# Mutating an antibody Fv against a Serratia prophage protein

The target was a prophage protein from Serratia: MKPMQLIDAQCRIEQAQQILNLWLESCNDDTDQVERTMVCAMITLLDGVPESIRAFNNGTKKTYWGPCTDDN

The starting Fv, numbered sequentially along each chain, was: VH: QVQLVQSGAEVKKPGASVKVSCKASGYTFTDSYINWMRQAPGQGLEWMGWINAYYGSTTYADKFQGRVTFTLDTSISTAYMELSRLRSDDTAVYYCARIEDVLGVPLPNLDIWGQGTLVTVSS VL: DVVMTQSPLSLPVTLGQPASISCRSSQSSLSSNPISLVHWYLQKPGQSPQLLIYLRKLRASGVPDRFSGSGSGTDFTLKISRVEAEDVGVYYCMQAPQGRFTFGQGTKLEIK

Here is the predicted structure of the unmutated complex.
């Protein structure tokens, strides 16, 4: 079983974001709070992820080597 | 009843520090982030950053990086914002607001706000 | 960082008439996040801000249906179908892309 390529992962997340936009557009005054919360949570969860993958793919994906940085 | 109650107004001199508290009640404090904003007299809202009430992880706005510190006391459901090296243009009302965390996902709609804390910096 | 630009900054309105506030995000419409979300707040005189609209179009609990939100891409609108005296205050739009919160400058609504 081979790992998914990062560009394919990016595309799947962008497709999920498109589906979530359709879901949000279907929401109205009758939509209950649980459904609104789930839509908000899913949109928030995926926010920024495609940008991070694209940045990695476009040549920012290497090279600062160091096991212990301030990020740790 | 879900609410955030902040500490009282403060008067400080330039160069000092101020520490504002934000006490949560009516919900599980560790299921949230605490967001911090300020509003100078006659001005708009300015974001300062947030702290995760469970992990204690923080994000600071670039303008305040190095001058502001967020801390927690989870035993009393309280978040703190400390701003150092105060200047007169730090005079503002400081607000905390809840970022609800649902199933590990933050909801950025800021549904609950504290009453605000006026900090006056004068010589 | 994303910049939110509101228009107008001052909005005198006759009681009972409609009002419209625009908000534009500097976030690119070609960004990797195809959903542009805005949240709207009202700060009544002497009060903390209160949530009016979230997720671009959904009214917060207790908000009258005369308030509506819309928009797409980088352009968003808050509409009040009939302004009432209790609507006076400063309106803010906000986005939180990647967890970084950005408020518009505010629009002061007054009854003329």
């Amino acid at each position: 079983m081979k790992p998914m390529q990062l560009i394919d992962a990016q595309c799947r997340i962008e497709q999920a974001q498109q589906i979530l936009n359709l879901w949000l557009e279907s929401c109205n005054d009758d939509t209950d709070q649980v459904e609104r919360t789930m839509v908000c949570a899913m949109i928030t969860l995926l926010d920024g992820v495609p940008e991070s993958i694209r940045a990695f793919n476009n040549g920012t994906k290497k090279t600062y080597w160091g096991p212990c940085t301030d990020d740790n | 009843q879900v609410q955030l109650v902040q500490s009282g107004a403060e008067v400080k001199k330039p160069g000092a520090s101020v520490k504002v508290s934000c006490k949560a009640s009516g919900y599980t404090f560790t299921d949230s982030y605490i967001n911090w904003m300020r509003q100078a007299p006659g001005q708009g809202l300015e974001w300062m950053g947030w702290i995760n009430a469970y992990y204690g992880s923080t994000t600071y706005a670039d303008k305040f990086q190095g001058r502001v510190t967020f801390t927690l006391d989870t035993s009393i459901s309280t978040a703190y914002m400390e701003l150092s090296r105060l200047r007169s243009d730090d005079t503002a009302v400081y607000y905390c607001a809840r970022i609800e965390d649902v199933l590990g996902v933050p909801l950025p709609n800021l549904d609950i706000w504290g009453q605000g804390t006026l900090v006056t910096v004068s010589s | 960082d994303v910049v939110m630009t509101q228009s107008p900054l001052s909005l005198p309105v006759t009681l009972g008439q409609p009002a419209s506030i625009s908000c534009r995000s500097s976030q690119s419409s070609l960004s990797s996040n195809p959903i542009s979300l805005v949240h709207w707040y009202l700060q009544k005189p002497g009060q903390s801000p209160q949530l009016l609209i979230y997720l671009r179009k959904l009214r917060a609990s207790g908000v009258p249906d005369r308030f509506s939100g819309s928009g797409s891409g980088t352009d968003f609108t808050l509409k009040i179908s009939r302004v009432e005296a209790e609507d006076v205050g400063v309106y803010y739009c906000m986005q939180a892309p990647q967890g970084r919160f950005t408020f518009g400058q505010g629009t002061k609504l007054e009854i003329k």

All structures and effects on binding described here were computed, so they are plausible estimates rather than measurements.

## Design 1

VH p.Ile99Gly + p.Val105Pro + p.Pro106Ile + p.Pro108His altered CDR-H3. VH Val105 had rested against target Ala41, Thr44 and Leu45, both prolines had grazed the target, and VH Ile99 had no lasting contact.

The design was predicted to bind more weakly than the start. No reliable pose emerged, but relocating prolines, which restrict the backbone, may have reshaped the loop.

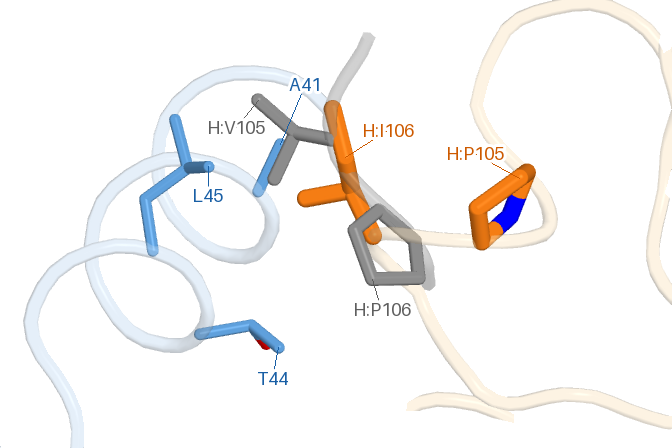
VH p.Val105Pro + p.Pro106Ile near target Ala41, Thr44 and Leu45, with old side chains gray, new ones orange and target residues blue. Each close-up shows one of several predicted models, with close polar atoms joined by dashes; only those that persist from model to model count as bonds in the text.

## Design 2

VH p.Pro108Thr + VL p.Leu55Phe + VL p.Leu58Gly changed a peripheral CDR-H3 proline and two CDR-L2 leucines. VL Leu55 had touched target Leu24 and Cys40, and VL Leu58 target Leu24 and Arg36.

The calculation disfavored this combination relative to the start and left its placement uncertain. Phenylalanine may have crowded the nonpolar patch, while glycine offered no side chain to cover it.

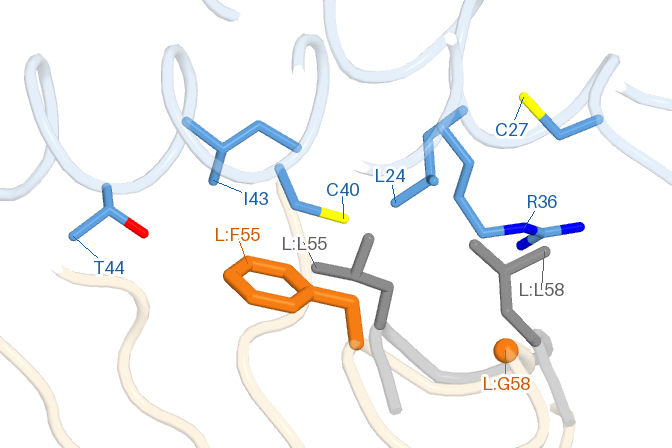
VL p.Leu55Phe + p.Leu58Gly beside target Leu24, Arg36 and Cys40.

## Design 3

The mutations were VH p.Val105Asp + VL p.Ser32Asn + VL p.Leu37Phe + VL p.Lys57Tyr. VH Val105 had covered target Ala41, Thr44 and Leu45. In CDR-L1, Ser32 had no regular partner and Leu37 met target Ile43. VL Lys57 had hydrogen-bonded to the target backbone at Leu24, Glu25 and Cys27.

This design came out far behind the start in the prediction. Its contacts could not be assigned, but burying aspartate is costly, and tyrosine probably could not replace lysine among the carbonyls at a helix end.

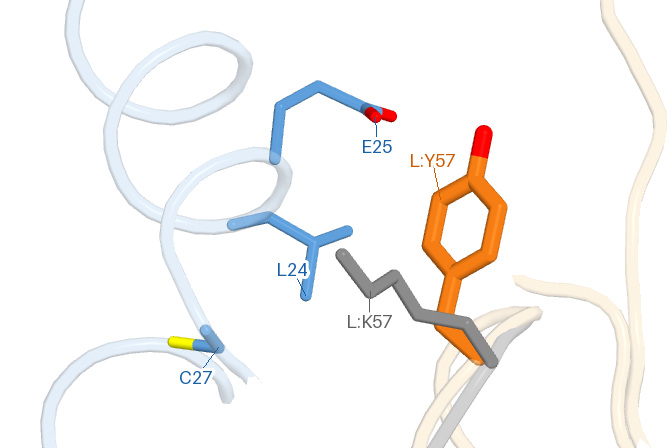
VL p.Lys57Tyr, overlaid on the earlier pose, with target Leu24, Glu25 and Cys27.

## Design 4

VH p.Val105Phe + VL p.Leu55Lys + VL p.Arg56Thr + VL p.Gln98Asn replaced the valine near target Ala41, the leucine near target Leu24 and two polar residues. VL Arg56 had hydrogen-bonded to target Asn21 and paired with Glu25, while the backbone of VL Gln98, in CDR-L3, had bonded to target Asp47.

These mutations were expected to reduce affinity greatly from the start. No dependable structure resulted; a charge on the nonpolar patch and the loss of a salt bridge were plausible causes.

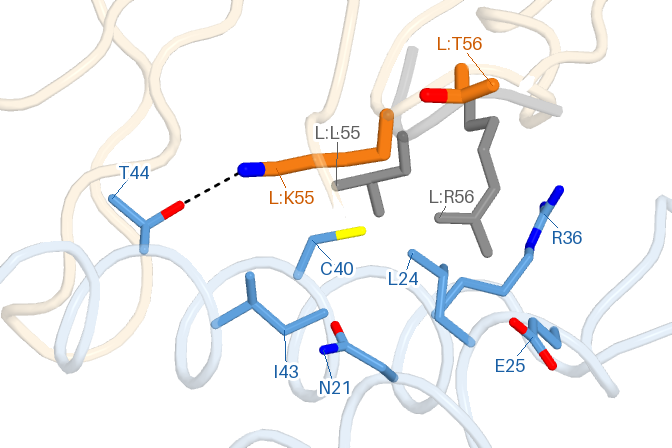
VL p.Leu55Lys + p.Arg56Thr near target Asn21, Leu24, Glu25 and Cys40.

## Design 5

Next came VL p.Asn33Thr + p.Ile35Met + p.Arg59Ser. In CDR-L1, Asn33 had lacked a stable contact and Ile35 had lain against target Gln17, Asn21 and Ile43. In CDR-L2, Arg59 had formed a salt bridge with target Asp29 and a backbone hydrogen bond to target Arg36.

Predicted binding was weaker than at the start. The pose was unresolved, although serine's inability to form that salt bridge offered one explanation.

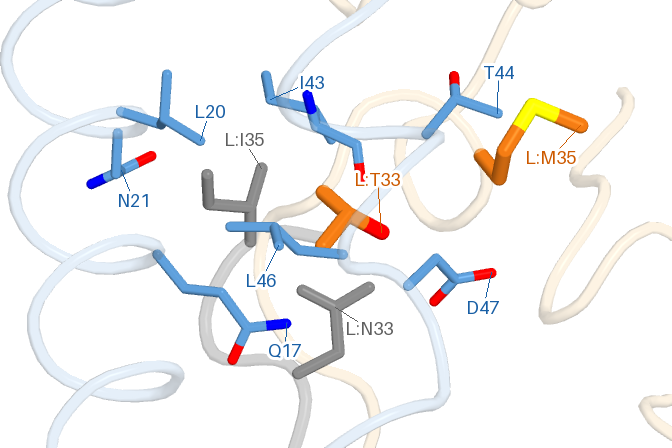
VL p.Asn33Thr + p.Ile35Met, overlaid on the earlier pose, with target Gln17, Asn21 and Ile43.

## Design 6

This design combined VH p.Leu107Pro + VL p.Ser32Met + VL p.Tyr54Trp + VL p.Arg56Ile. VH Leu107 had contacted target Cys40 and Ala41, and VL Arg56 target Asn21 and Glu25. The framework residue VL Tyr54 had brushed target Gln33 and Arg36, while VL Ser32 had no settled partner.

It was strongly disfavored by the calculation against the start, and no clear binding mode appeared. Proline may have distorted CDR-H3, and isoleucine could not supply arginine's polar interactions.

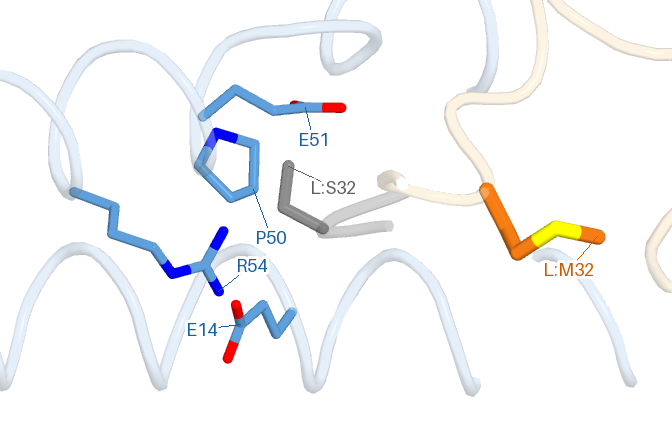
VL p.Ser32Met, overlaid on the earlier pose, with target Glu14, Glu51 and Arg54.

## Design 7

In VL p.Ser29Pro + p.Ile35Val + p.Phe101Leu, spanning CDR-L1 and CDR-L3, only the isoleucine had engaged the target, at Gln17, Asn21 and Ile43.

The design came out about level in the prediction, so the start remained the best design so far. VL Val35 touched target Leu20, Asn21 and Ile43, while VL Gln98 lost its hydrogen bond to target Asp47. The smaller branched side chain apparently did much the same job.

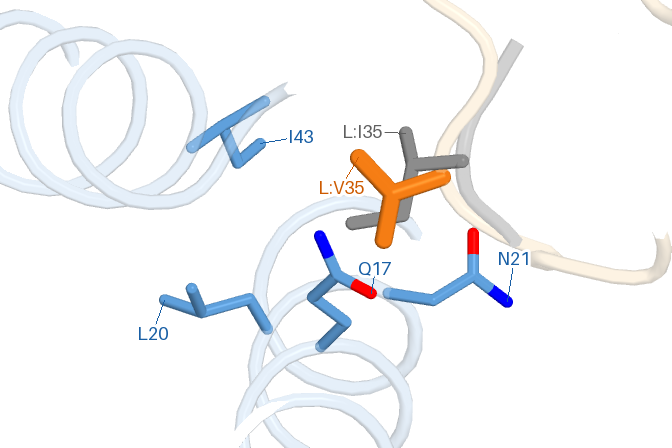
VL p.Ile35Val among target Gln17, Leu20, Asn21 and Ile43.

## Design 8

VL p.Leu58Tyr + p.Gly99Asn replaced the leucine lying against target Leu24 and Arg36, along with a CDR-L3 glycine that had no consistent contact.

The pair was expected to hurt binding relative to the start. The model could not place it reliably. Tyrosine may have fitted the leucine's site poorly, or CDR-L3 may have needed glycine's flexibility.

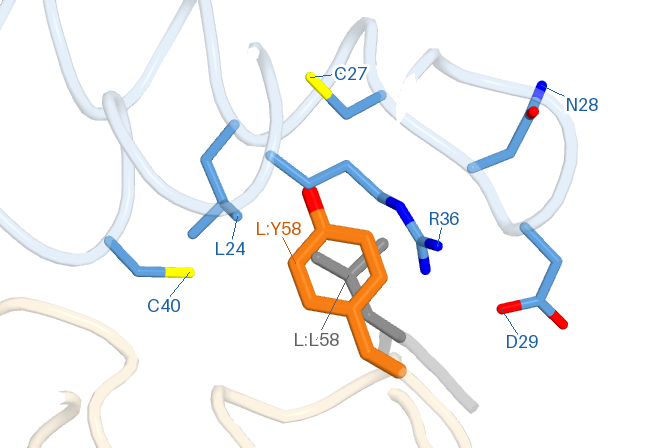
VL p.Leu58Tyr near target Leu24, Cys27 and Arg36.

## Design 9

VL p.Arg59His + p.Pro97Glu changed the arginine paired with target Asp29 and a CDR-L3 proline that skimmed target Asp47.

The prediction put this design behind the start, without a trustworthy pose. Histidine is mostly neutral and glutamate is negative, so both may have suited these acidic neighbors poorly.

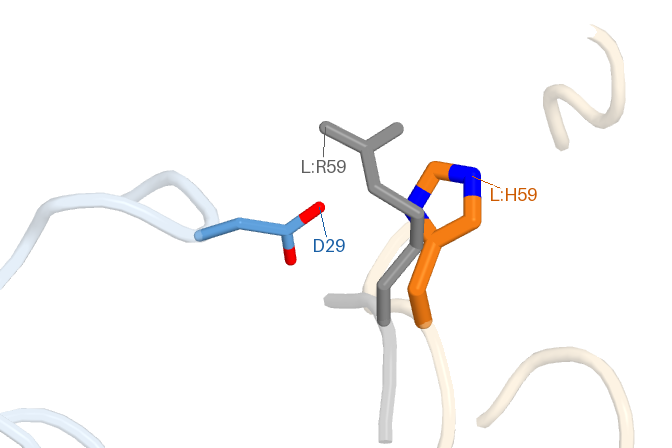
VL p.Arg59His beside target Asp29.

## Design 10

The mutations were VH p.Ile99Ser + VH p.Val102Phe + VL p.Ser36Gln. VH Val102, in CDR-H3, had touched target Thr37; neither VH Ile99 nor VL Ser36, in CDR-L1, had a persistent contact.

This design was predicted to bind more tightly and became the best design so far, with all three mutations carried forward. VH Phe102 reached target Ala41 as well as Thr37. Elsewhere, VH Pro108 settled against target Cys40, and VL Pro34 against target Gln18 and Asn21. The larger ring plausibly covered more of the helix, although its effect was not isolated.

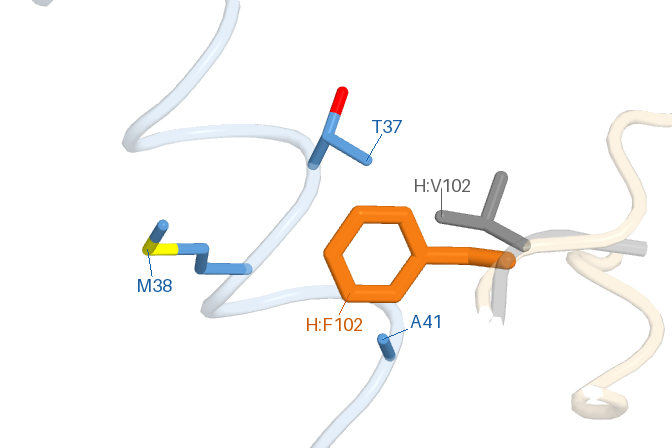
VH p.Val102Phe with target Thr37, Met38 and Ala41.

## Design 11

VL p.Ser32Glu + p.Pro34His + p.Arg59Tyr was applied to design 10. There, the serine had hydrogen-bonded to target Glu14, the proline had met target Gln17, Gln18 and Asn21, and the arginine had paired with target Asp29.

The calculation disfavored the change. VL Glu32 held no contact, VL His34 hydrogen-bonded to target Asp47, and VL Tyr59 merely leaned on target Asp29. The new contacts probably did not repay the lost salt bridge and serine hydrogen bond.

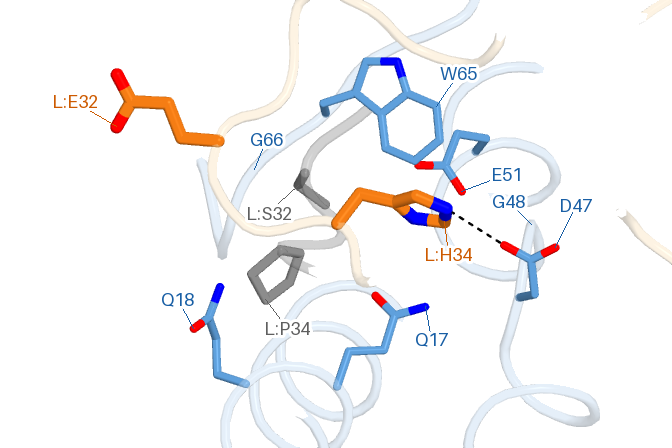
VL p.Ser32Glu + p.Pro34His near target Gln17, Gln18, Asp47 and Glu51.

## Design 12

VL p.Ser31Met + p.Pro34Arg replaced an unengaged CDR-L1 serine and the proline lying against target Gln17, Gln18 and Asn21.

Expected affinity was essentially unchanged, and design 10 was kept. VL Arg34 formed salt bridges with target Asp47 and Glu51, and VL Met31 grazed target Arg54. Charged groups must shed water to pair, so the bridges may only have offset the lost packing.

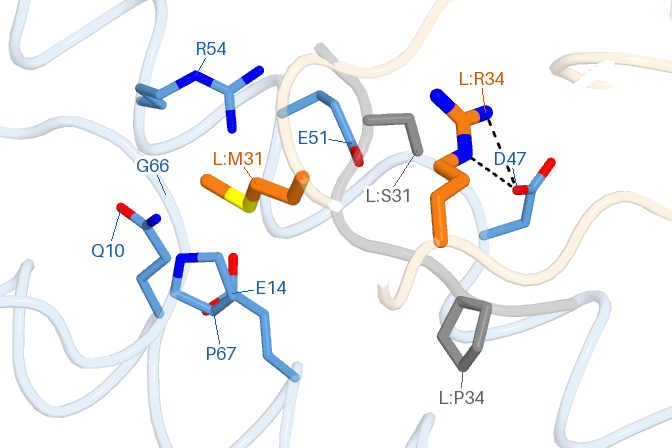
VL p.Ser31Met + p.Pro34Arg near target Asp47, Glu51 and Arg54.

## Design 13

This design carried VH p.Leu107Thr + VL p.Arg56Lys + VL p.Lys57Trp + VL p.Leu58Trp. VH Leu107 had covered target Cys40 and Ala41. Both basic VL residues had paired with target Glu25, the lysine also bonding to the nearby backbone, and VL Leu58 had touched target Leu24 and Cys27.

It was predicted to bind more weakly than design 10, and its geometry remained uncertain. Adjacent tryptophans may have been too bulky and could not reproduce lysine's charge.

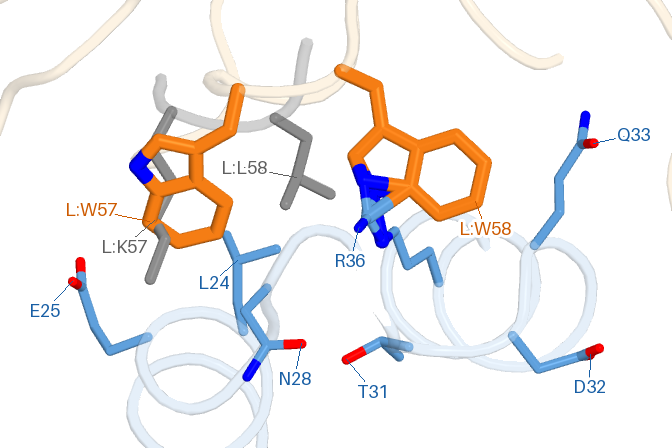
VL p.Lys57Trp + p.Leu58Trp near target Leu24, Glu25 and Arg36.

## Design 14

VL p.Leu30Val + p.Pro97Ser altered the rim of the interface. The CDR-L1 leucine had only brushed target Arg54, and the CDR-L3 proline target Asp47.

The pair came out ahead of design 10 in the prediction, giving a new best design so far. VL Val30 had no stable contact and VL Ser97 remained marginal. However, VL Asn33 gained a hydrogen bond to target Gln17, and VL Gln36 bonded to target Asn21 and met target Leu24, while VL Pro34 and Ile35 lost some packing. The benefit may therefore have come indirectly, through a shift of CDR-L1.

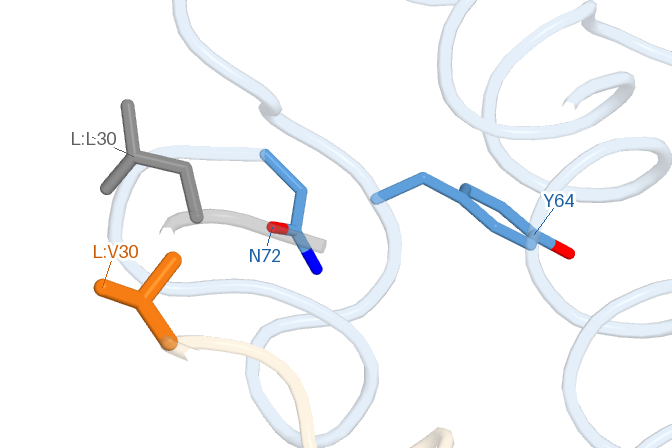
VL p.Leu30Val with target Tyr64 and Asn72.

## Design 15

Next came VH p.Asn52Ser + VH p.Pro108Ser + VH p.Asn109Phe + VL p.Ser29Pro. In CDR-H3, Pro108 had rested on target Cys40, which Asn109 scarcely reached. VH Asn52, in CDR-H2, and VL Ser29 had no regular partners.

The set was expected to enhance affinity over design 14 and was carried forward. VH Phe109 took over the contact with target Cys40 as VH Ser108 withdrew. VH Leu107 gained target Thr37, and VL Ser31 hydrogen-bonded to target Glu51, although VH Val105 lost target Leu45 and VL Asn33 its bond to target Gln17. An aromatic ring plausibly suited the nonpolar cysteine, but no single mutation could be credited.

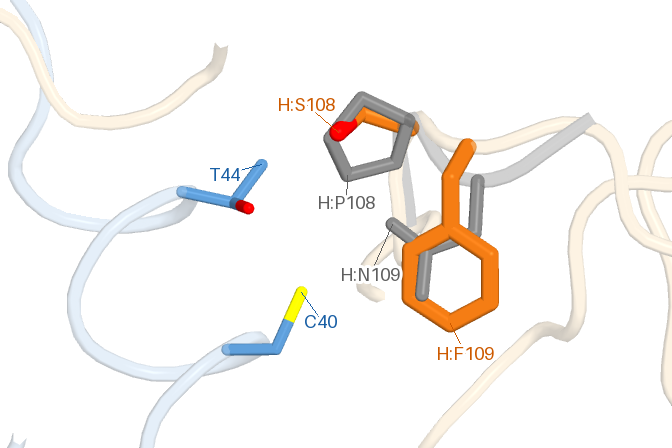
VH p.Pro108Ser + p.Asn109Phe beside target Cys40 and Thr44.

## Design 16

VL p.Leu37Gln + p.Leu58Val replaced two leucines. The first had contacted target Ile43 and Asp47, the second target Leu24, Cys27 and Arg36.

Predicted binding was far weaker than for design 15. No convincing pose was found, but a polar glutamine and a shorter valine may both have left nonpolar surface poorly covered.

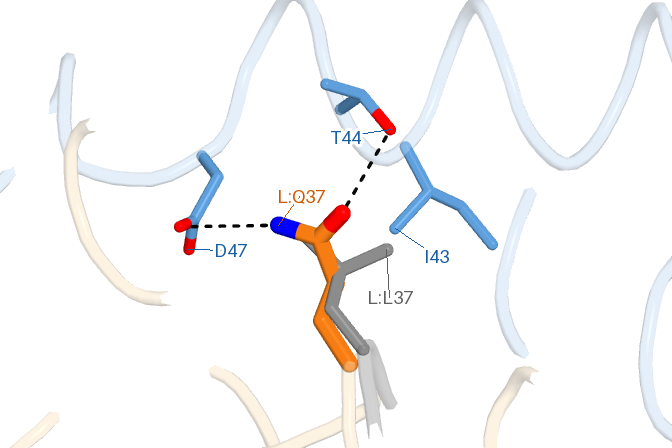
VL p.Leu37Gln near target Ile43, Thr44 and Asp47.

## Design 17

The mutations were VH p.Phe102Leu + VL p.Ser32Asp + VL p.Leu55Gly. The phenylalanine had spanned target Thr37, Met38 and Ala41, the leucine had bridged target Leu24 and Cys40, and the serine had no firm contact.

This design fell far behind design 15 in the prediction. VH Leu102 kept only target Ala41, VL Gly55 hardly reached target Leu24, and VL Asp32 sat near the likewise negative target Glu14. VH Phe109 also lost target Cys40. Reduced packing and repulsion probably outweighed new CDR-H3 contacts with target Thr44 and Leu45.

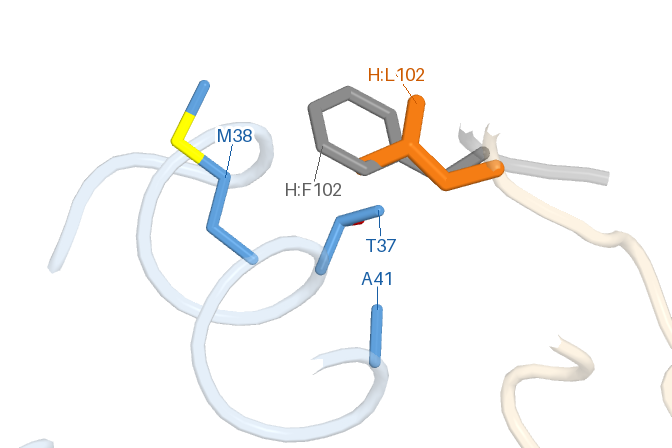
VH p.Phe102Leu with target Thr37, Met38 and Ala41.

## Design 18

VH p.Phe102Val + VH p.Leu107Phe + VL p.Phe101Ile exchanged nonpolar side chains. VH Phe102 had covered target Thr37, Met38 and Ala41, and VH Leu107 target Thr37, Cys40 and Ala41. VL Phe101 had no sustained contact.

The calculation strongly disfavored this design against design 15. VH Val102 retained only target Thr37, whereas VH Phe107 kept the leucine's partners. VL Ser31, Asn33 and Tyr54 lost their hydrogen bonds to the target. Shrinking VH 102 probably contributed, though the other mutations may have shifted the loops.

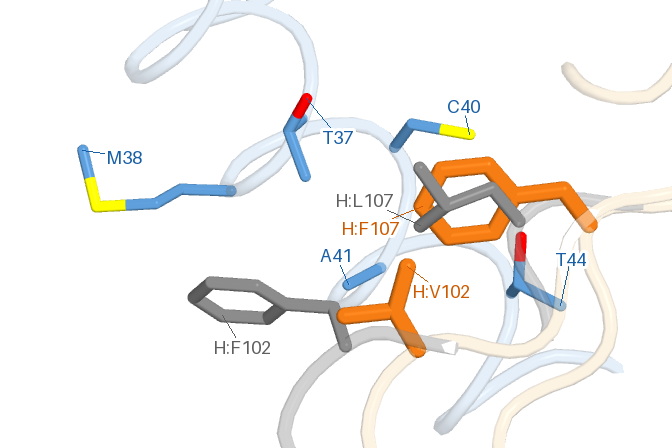
VH p.Phe102Val + p.Leu107Phe near target Thr37, Met38, Cys40 and Ala41.

## The final design and what the predictions favored

Design 15 was the best overall and was predicted to bind far more tightly than the start, with moderate confidence in its modelled interface. It carried VH p.Asn52Ser + p.Ile99Ser + p.Val102Phe + p.Pro108Ser + p.Asn109Phe and VL p.Ser29Pro + p.Leu30Val + p.Ser36Gln + p.Pro97Ser.

Its sequence was: VH: QVQLVQSGAEVKKPGASVKVSCKASGYTFTDSYINWMRQAPGQGLEWMGWISAYYGSTTYADKFQGRVTFTLDTSISTAYMELSRLRSDDTAVYYCARSEDFLGVPLSFLDIWGQGTLVTVSS VL: DVVMTQSPLSLPVTLGQPASISCRSSQSPVSSNPIQLVHWYLQKPGQSPQLLIYLRKLRASGVPDRFSGSGSGTDFTLKISRVEAEDVGVYYCMQASQGRFTFGQGTKLEIK

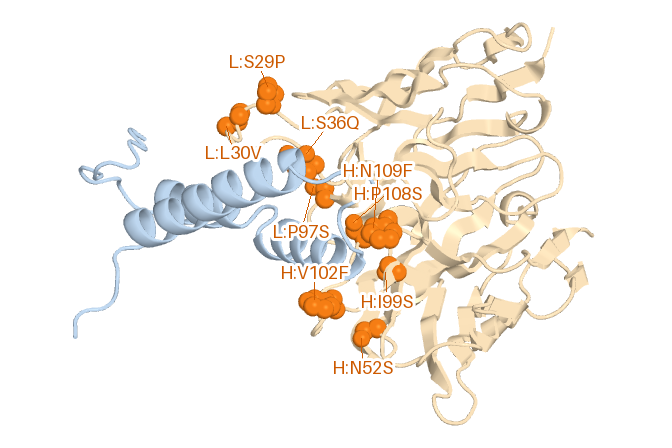
The whole final complex, with the target pale blue, the binder pale orange and side chains that differ from the start as orange spheres.

Because mutations always came in groups, preferences at single positions remained inferences. The predictions favored nonpolar cover of the target helix from Thr37 to Thr44, with phenylalanine at VH 102 and 109, valine at VH 105 and leucine at VH 107. They also favored leucines at VL 37, 55 and 58, which extended that cover over target Ile43, Cys40 and Leu24.

Around this core, the favored designs kept positive side chains in CDR-L2: VL Arg56 for target Glu25, VL Lys57 for the backbone at the target's helix end, and VL Arg59 for target Asp29. In CDR-L1, neutral polar side chains supplied hydrogen bonds, from VL Ser31 to target Glu51 and from VL Asn33 and Gln36 to target Asn21. The rim, including VL 29, 30, 34 and 35, tolerated some change.

The predictions disfavored combinations that removed the CDR-L2 charges, placed acidic residues near target Glu14 or Asp47, shrank VH Phe102, or changed the size or polarity of the core leucines and VH Val105. Extra bulk appeared useful where it reached more of the target, as at VH 102 and 109, but not where an aliphatic side chain already fitted.